# Antibody Fv designs against an Endozoicomonas four-helix bundle

The starting design is an antibody Fv with a heavy chain (HC) and a light chain (LC), modelled against a four-helix bundle protein from Endozoicomonas.

Target sequence: MSNYKDLLVWQMSIELVKDIYRLIPKLPDSERYNLSDQMKRSAVSVPSNIAECAGRGSNKDYLRFLYIARGSLRELETQLIIIGELEFYKPVALLEKVNTLSKMLAGLVNAIKYAA

Starting design: VH: DVQLQESGPSLVKPSQTLSLTCSVTGDSITNLYWSWIRKFPGNRLEYMGYVSSSGSTYYNPSLKSRISITRDTSKNQYYLDLNSVTTEDTATYYCANLQDGYWGQGTLVTVSA VL: DIVLTQSPATLSVTPGNSVSLSCRASQSVDRFLHWYQQKSHESPRLLIKYASELASGIPSRFSGSGSGTDFTLSINSVETEDFGMYFCQQNWKILSTFGGGTKLEIK

Predicted complex (target, then binder):
Amino acid sequence: MSNYKDLLVWQMSIELVKDIYRLIPKLPDSERYNLSDQMKRSAVSVPSNIAECAGRGSNKDYLRFLYIARGSLRELETQLIIIGELEFYKPVALLEKVNTLSKMLAGLVNAIKYAA
Amino acid sequence: DVQLQESGPSLVKPSQTLSLTCSVTGDSITNLYWSWIRKFPGNRLEYMGYVSSSGSTYYNPSLKSRISITRDTSKNQYYLDLNSVTTEDTATYYCANLQDGYWGQGTLVTVSA
Amino acid sequence: DIVLTQSPATLSVTPGNSVSLSCRASQSVDRFLHWYQQKSHESPRLLIKYASELASGIPSRFSGSGSGTDFTLSINSVETEDFGMYFCQQNWKILSTFGGGTKLEIK
């Protein structure tokens, strides 16, 4: 896993960060600081932790960072659901992107767990 | 439903640029990844590259700096330019959205003197 | 590059019988292996996505299984319309790759 930039999951996670940063100005001003900060942190954490995997020498450490990435993605998913429920933005396209990333992260976790 | 249609010349001379257009209906090209794929004589498929929802591109390293994929969001079209073609670039070219499995009909481009 | 090796290259079958087609990846692609059908002079048609998920509008006689490196497309009770080429495709990495294909033909 030394070249994480070759993984589609990493590339798609970068695109998700771009999408989140483009979403922020569309939220009500009163929610920009709280919800925006949380969403930015969650979004950036995904590719950051995938990249940390590449810097590690063991599968155990690699899995630890993948679990952090997965948790961050679940957190972002919840935040997107919240903005939809509050009617601040309709997040359907972003939620589909998050779902695809979730499947890819699960695949990466499984590949590491069951690599002999 | 999403539909993709390739258009462009069917014959290109060696050393020229192969230019194709993909017209997309039923979805915005700002929503997904939009790809070019080619099928050589003998049925080998080669992934050429994509343009992403944000307009970022990826190109197959085997095509190096010969390939350019661009888009025009106002026309809902994206484009392939392949420079300095040779007879080895003769293939059927497809535009596609691989995430959902939508492909155009394909267009045969022959590179011949 | 992730190499996808399909076998057999050609598979002859009498309609009504069942068949299985193999795709083996040179490294794990988890479940990011998809199956296409392509008939002469047609575009590829997505049959199975994510190893086992039936694509919309595809008859239930098609099924997929496997994960990691070994994948199987199964066709239960082949019909005359099923003859043609079958390709596997991975999009686990940015550089997507395709198998060489299996030709399904009438016996």

Numbering runs sequentially along each chain, not by an antibody scheme, and residues without an HC or LC label are the target's. All structures are computed, and each outcome reflects a model's rating of the predicted interface rather than a measurement.

The HC meets a helix near the target's N-terminus. HC Tyr33 rests on Met12, HC Ser52 and HC Ser54 hydrogen-bond to Glu15, and HC Ser56 does so to Lys18. CDR-L3 follows the stretch just before, with backbone hydrogen bonds from LC Trp92 to Leu8 and from LC Ile94 to Asp6. CDR-L1 lies against the C-terminal helix around Lys103, Met104 and Gly107.

Each design is compared with the working design, the best one so far, which at first is the starting design.

## LC Y50Q/E53Y

With LC Y50Q/E53Y in CDR-L2, predicted binding is unchanged. LC Tyr50 only grazes target Thr100 and Lys103, and the glutamine keeps just a faint touch on Lys103. LC Glu53 also skims that lysine, while its replacement finds no steady partner. There seems to be little to lose at this edge, and neither mutation is kept.

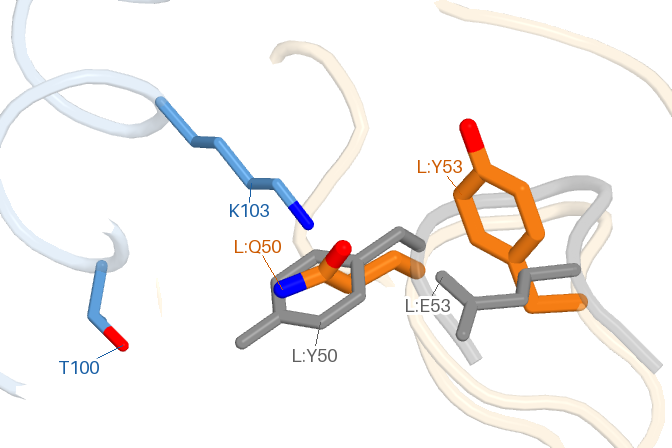
LC Y50Q/E53Y near target Thr100 and Lys103, with old side chains in gray, new ones in orange and target residues in blue. In every panel, a dashed line is a polar contact in that particular model; a bond that most other predictions lack is treated as absent in the text.

## LC D30A

LC D30A ranks level with the working design and is set aside. The aspartate in CDR-L1 lies against target Gly107, whereas alanine just brushes Ala111. Across the interface, HC Thr30 gains a backbone hydrogen bond to Lys97 and HC Gln99 reaches Met12, but HC Asp27 nears the like-charged Glu96. These changes may offset one another.

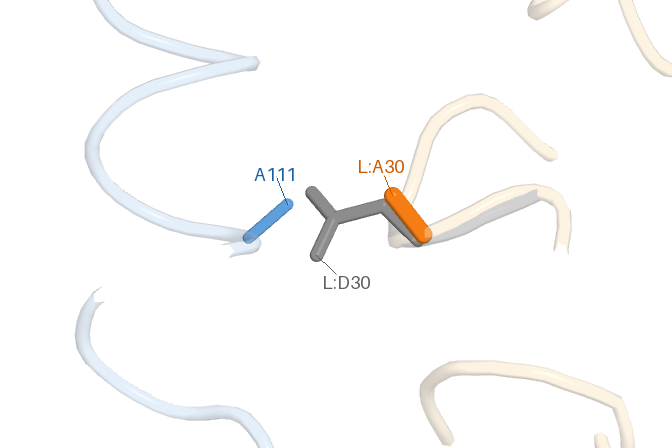
LC D30A beside target Ala111, with the old binder laid onto the new pose.

## LC W92Y

Predicted affinity increases with LC W92Y, which becomes the working design. Tryptophan leans on target Gly107 and Leu108; tyrosine sits against Leu7 instead and preserves the backbone hydrogen bond to Leu8. LC Asp30 now contacts Leu108 and HC Gln99 contacts Met12, although HC Asp27 approaches Glu96. The smaller ring may fit better between the two target segments, letting CDR-L1 settle against the helix.

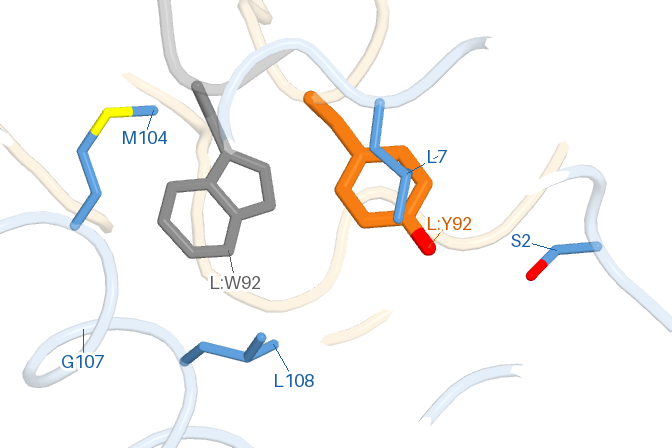
LC W92Y with target Ser2, Leu7, Met104, Gly107 and Leu108.

## HC S56Y and LC Y92T

HC S56Y with LC Y92T is predicted to bind far worse, and both are dropped. Beforehand, HC Ser56 lightly touches target Glu15 and Lys18, and LC Tyr92 engages Leu7 and Leu8. Afterwards the model cannot place the Fv reliably, so there are no new contacts to read. Added bulk in CDR-H2 or loss of the CDR-L3 ring could be responsible.

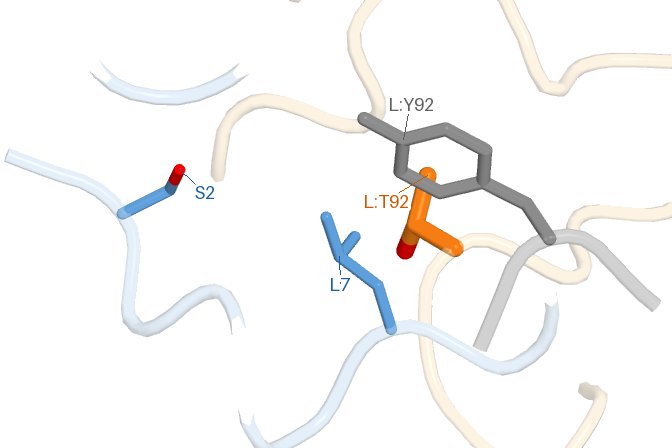
LC Y92T near target Ser2 and Leu7.

## HC S54N and LC Y92A

Predicted binding is much weaker for HC S54N with LC Y92A, again without a trustworthy pose. The mutations remove a serine hydroxyl that bonds to target Glu15 and the ring that covers Leu7. Both this design and the previous one shrink LC Tyr92, which suggests the ring matters, but each also alters CDR-H2. The working design stays as it is.

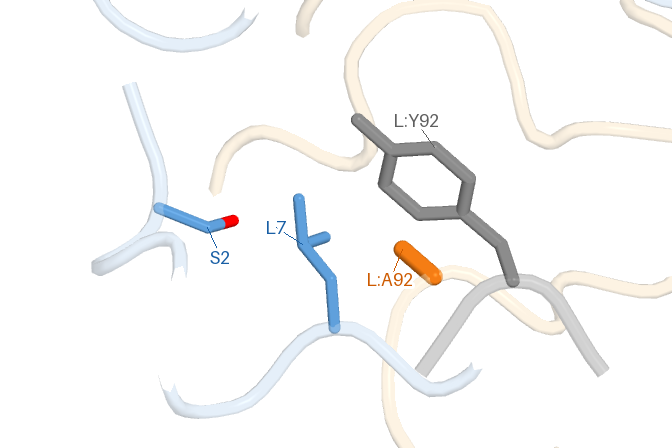
LC Y92A near target Ser2 and Leu7.

## HC Y33F and LC I94R

The combination of HC Y33F and LC I94R ranks better and is carried forward. HC Tyr33 contacts target Met12 and Glu15, and phenylalanine, lacking the hydroxyl, extends that coverage to Leu8 and Gln11. LC Arg94 retains the isoleucine's backbone bond to Asp6 and its packing against Asp6 and Gln11, while adding a salt bridge to Asp6.

A hydrogen bond from HC Ser53 to Lys97 is lost. Broader packing and the new charge pair are both plausible sources of the gain, and this design cannot separate them.

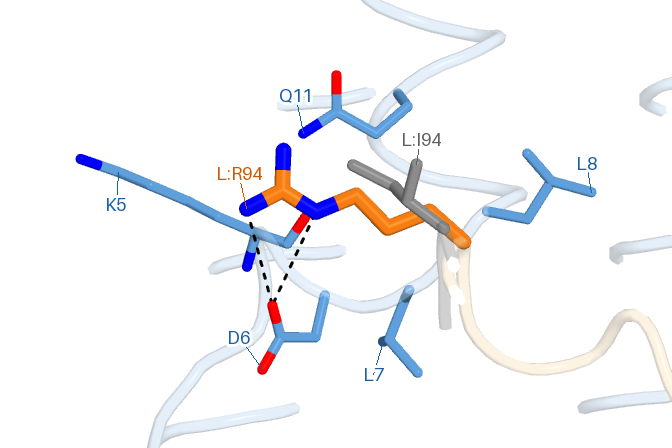
LC I94R among target Lys5, Asp6, Leu7, Leu8 and Gln11.

## HC Q99E

HC Q99E leaves predicted affinity where it was and is not adopted. Glutamine and glutamate are similar in shape, and both lie against target Met12. This CDR-H3 contact probably depends on the side chain's carbons more than on its polar tip.

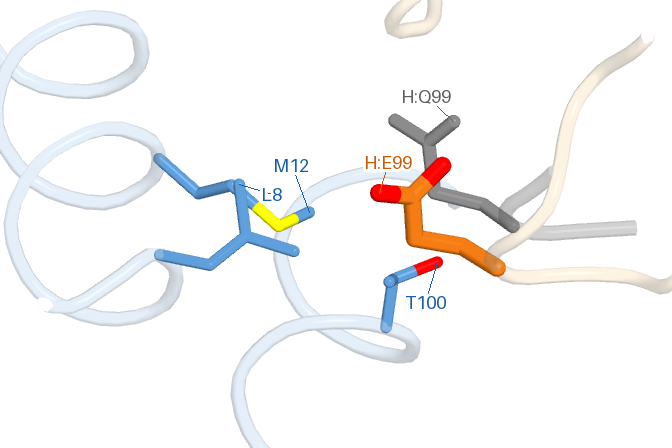
HC Q99E with target Leu8, Met12 and Thr100.

## LC D30F/K93W

For LC D30F/K93W, predicted binding is about the same. LC Phe30 adds target Ile112 to the aspartate's contacts with Leu108 and Ala111. LC Trp93, however, only skims Asp6, Leu7 and Leu8, where the lysine sat firmly against Asp6. The added aromatic surface brings no net benefit, and the pair is left behind.

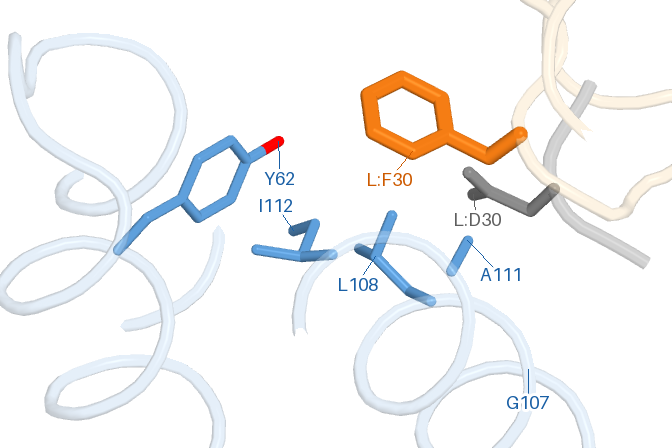
LC D30F with target Tyr62, Gly107, Leu108, Ala111 and Ile112.

## HC L32K and LC N91L

Predicted binding is improved by HC L32K with LC N91L, and both enter the working design. HC position 32 has no steady target contact as either residue. LC position 91 meets target Leu8 before and after, now with a nonpolar side chain suited to that neighbour.

HC Leu98 also closes onto Leu8, and LC Glu53 forms a salt bridge with Lys103. A more hydrophobic setting for Leu8 may help, though an indirect effect of the lysine is also possible.

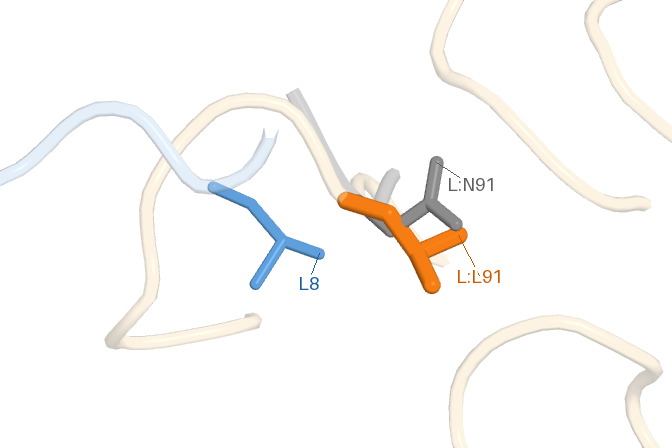
LC N91L next to target Leu8.

## HC N31Q/F33K

Predicted affinity decreases sharply with HC N31Q/F33K, so neither is retained. HC position 31 stays in marginal contact with target Ala93 and Lys97. HC Lys33 gives up the ring's packing across Leu8, Gln11, Met12 and Glu15, leaving only a light touch on Leu8. HC Leu98 also loses Leu8, and LC Arg31 loses Gly107. The lysine is the likelier cause, since it brings a charge to a partly hydrophobic patch.

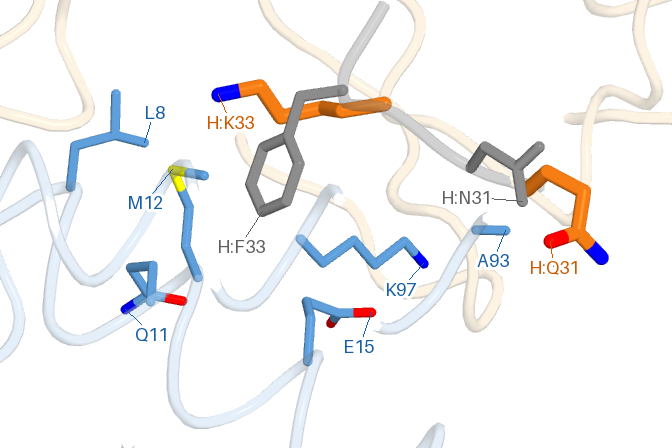
HC N31Q/F33K with target Leu8, Gln11, Met12, Glu15, Ala93 and Lys97.

## HC F33P and LC D30N

HC F33P with LC D30N ranks worse and is discarded. LC Asn30 keeps the aspartate's contacts with target Leu108 and Ala111. HC Pro33 has no steady contact at all, and HC Leu98 comes away from Leu8. This points to the proline, which leaves the helix face uncovered and may also constrain the binder's backbone.

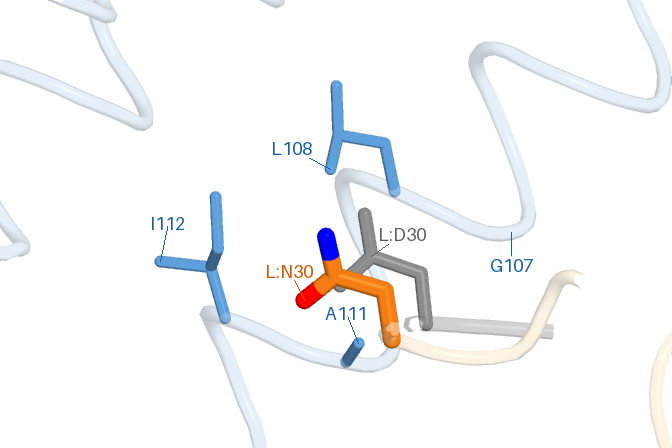
LC D30N with target Gly107, Leu108, Ala111 and Ile112.

## HC S53D

HC S53D makes no appreciable difference to predicted binding, and the serine stays. Its hydroxyl hydrogen-bonds to target Glu15. Aspartate gains a salt bridge to Lys97 but presses against Glu15 and lies close to Asp19, both negative like itself. Attraction and repulsion may roughly cancel.

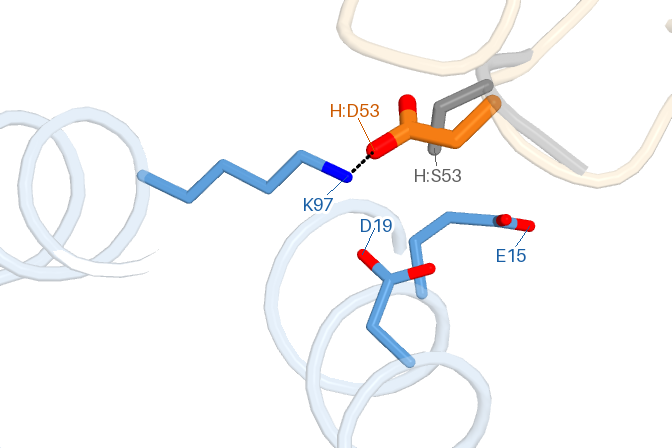
HC S53D among target Glu15, Asp19 and Lys97.

## HC S53G and LC D30A

Together, HC S53G and LC D30A give stronger predicted binding and form the new working design. Glycine loses the serine's hydrogen bond and only grazes target Glu15. LC Ala30 holds on to Leu108 but not Ala111.

The contacts do not explain the gain. Glycine may relax CDR-H2, and alanine removes a charge beside a leucine. LC D30A alone was neutral earlier, but in a different background, so neither mutation can be credited.

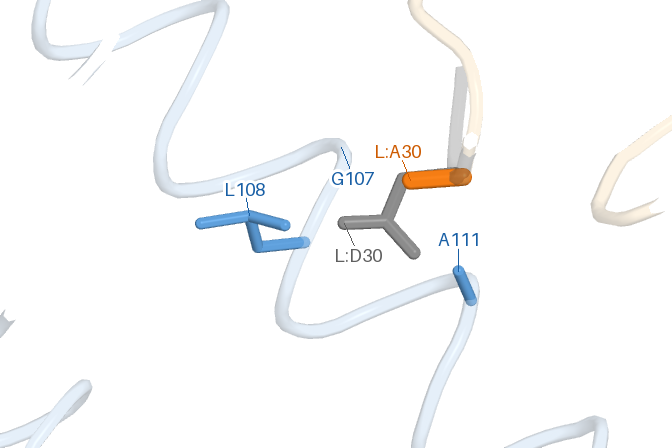
LC D30A with target Gly107, Leu108 and Ala111.

## HC F33N and LC R31Q

HC F33N with LC R31Q ranks about the same and is not taken forward. HC Asn33 trades the ring's broad packing for a hydrogen bond to target Gln11, which HC Tyr50 now also contacts. LC Gln31 keeps Gly107 but loses Asn110.

Nearby, LC Arg94 gives up its salt bridge and packing with Asp6 and moves to Leu8, which HC Leu98 leaves. LC Lys49 nears the like-charged Lys103. A ring at HC position 33 therefore seems replaceable if the new residue finds another way to engage the helix.

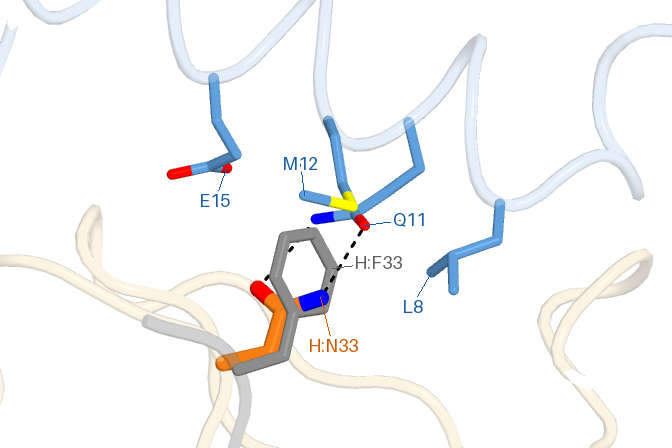
HC F33N with target Leu8, Gln11, Met12 and Glu15.

## HC L98V and LC R31T

Predicted affinity holds steady with HC L98V and LC R31T, and the working design stands. The shorter valine no longer reaches target Leu8, and HC Phe33 loses that contact too. LC Thr31 touches Gly107 but not Asn110. Some loosening around Leu8 appears tolerable.

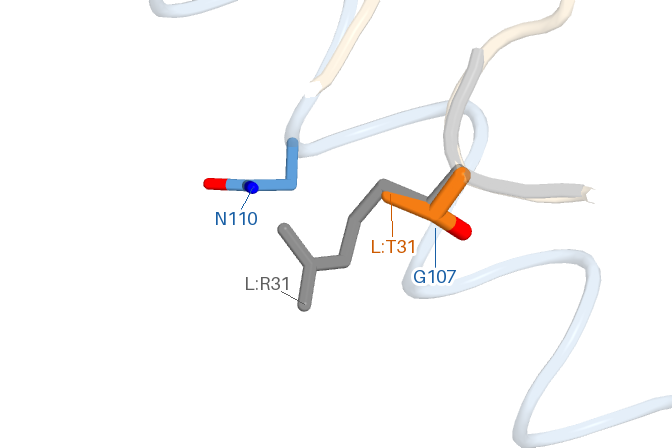
LC R31T beside target Gly107 and Asn110.

## LC R31N/E53R

LC R31N/E53R is predicted to bind about as well as the working design and is not kept. LC Asn31 retains target Gly107 and drops Asn110. LC Arg53 replaces the salt bridge to Lys103 with packing against that lysine, despite their like charges. The bridge probably contributes little, perhaps because long surface side chains can keep their charged tips in water.

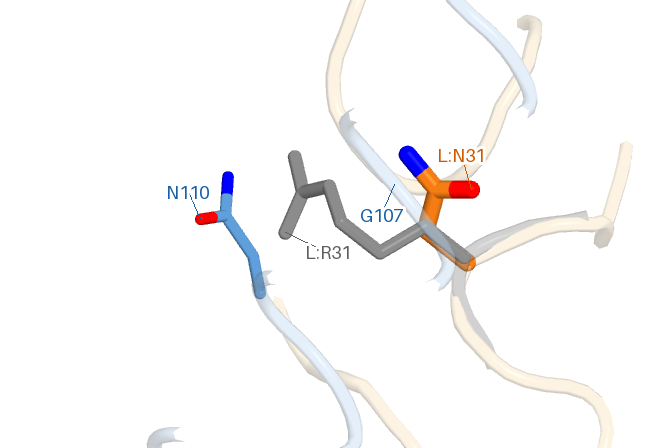
LC R31N beside target Gly107 and Asn110.

## LC R31M/L91N

With LC R31M/L91N, predicted binding is unchanged, and neither mutation is adopted. LC Met31 contacts target Gly107 but loses Asn110. The restored LC Asn91 still meets Leu8, though HC Leu98 no longer does. Unless the methionine compensates, this weakens the case that LC Leu91 alone produced the earlier improvement.

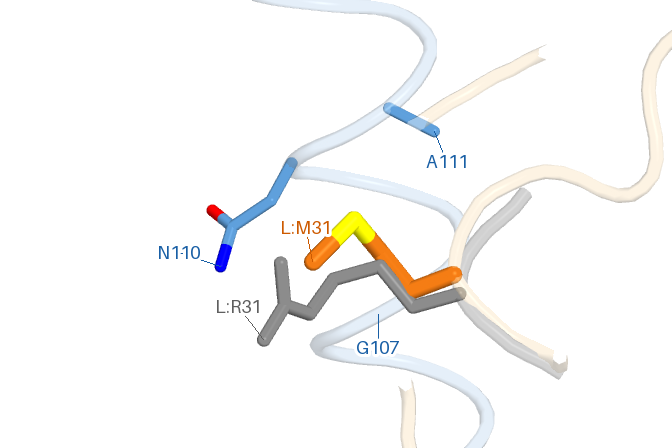
LC R31M with target Gly107, Asn110 and Ala111.

## The resulting design

The best design overall carries HC L32K/Y33F/S53G and LC D30A/N91L/W92Y/I94R. It ranks far better than the starting design, and its interface is predicted with confidence.

Final sequence: VH: DVQLQESGPSLVKPSQTLSLTCSVTGDSITNKFWSWIRKFPGNRLEYMGYVSGSGSTYYNPSLKSRISITRDTSKNQYYLDLNSVTTEDTATYYCANLQDGYWGQGTLVTVSA VL: DIVLTQSPATLSVTPGNSVSLSCRASQSVARFLHWYQQKSHESPRLLIKYASELASGIPSRFSGSGSGTDFTLSINSVETEDFGMYFCQQLYKRLSTFGGGTKLEIK

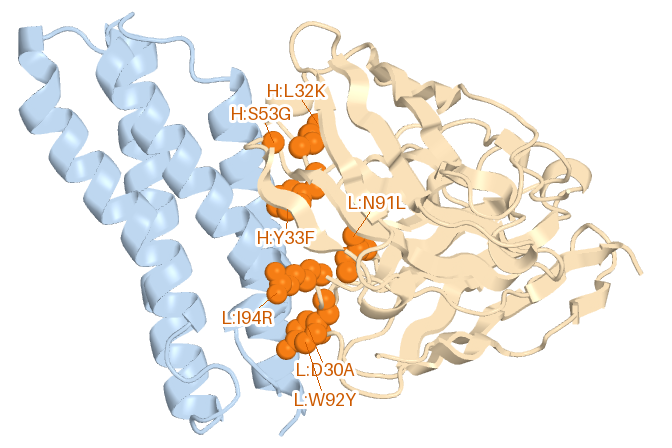
The whole final complex, with the target in pale blue, the binder in pale orange and side chains that differ from the start as orange spheres.

## What the target wants from a binder

The predictions favor close engagement of the target from Asp6 to Lys18. CDR-L3 supplies backbone hydrogen bonds to Asp6 and Leu8, and LC Tyr92 against Leu7 is the only improvement isolated to one mutation. Arginine at LC 94 complements Asp6, and leucines at LC 91 and HC 98 suit Leu8, though these side-chain contacts appear dispensable.

HC 33 is best served by a residue that engages the helix, either phenylalanine across Leu8, Gln11, Met12 and Glu15 or asparagine bonding to Gln11. The favored CDR-H2 has small residues, with glycine at HC 53 and serines at HC 52, 54 and 56 hydrogen-bonding to Glu15 and Lys18. On the C-terminal helix, LC Phe32 and LC Tyr50 cover Met104 and LC Ala30 meets Leu108, while LC 31 and 53 accept varied side chains.

The predictions argue against lysine or proline at HC 33, and against shrinking LC Tyr92 while enlarging HC Ser54 or HC Ser56, although each warning comes from paired mutations. Extra aromatic bulk at LC 30 and 93, or a negative charge beside Glu15 and Asp19, offers no predicted gain.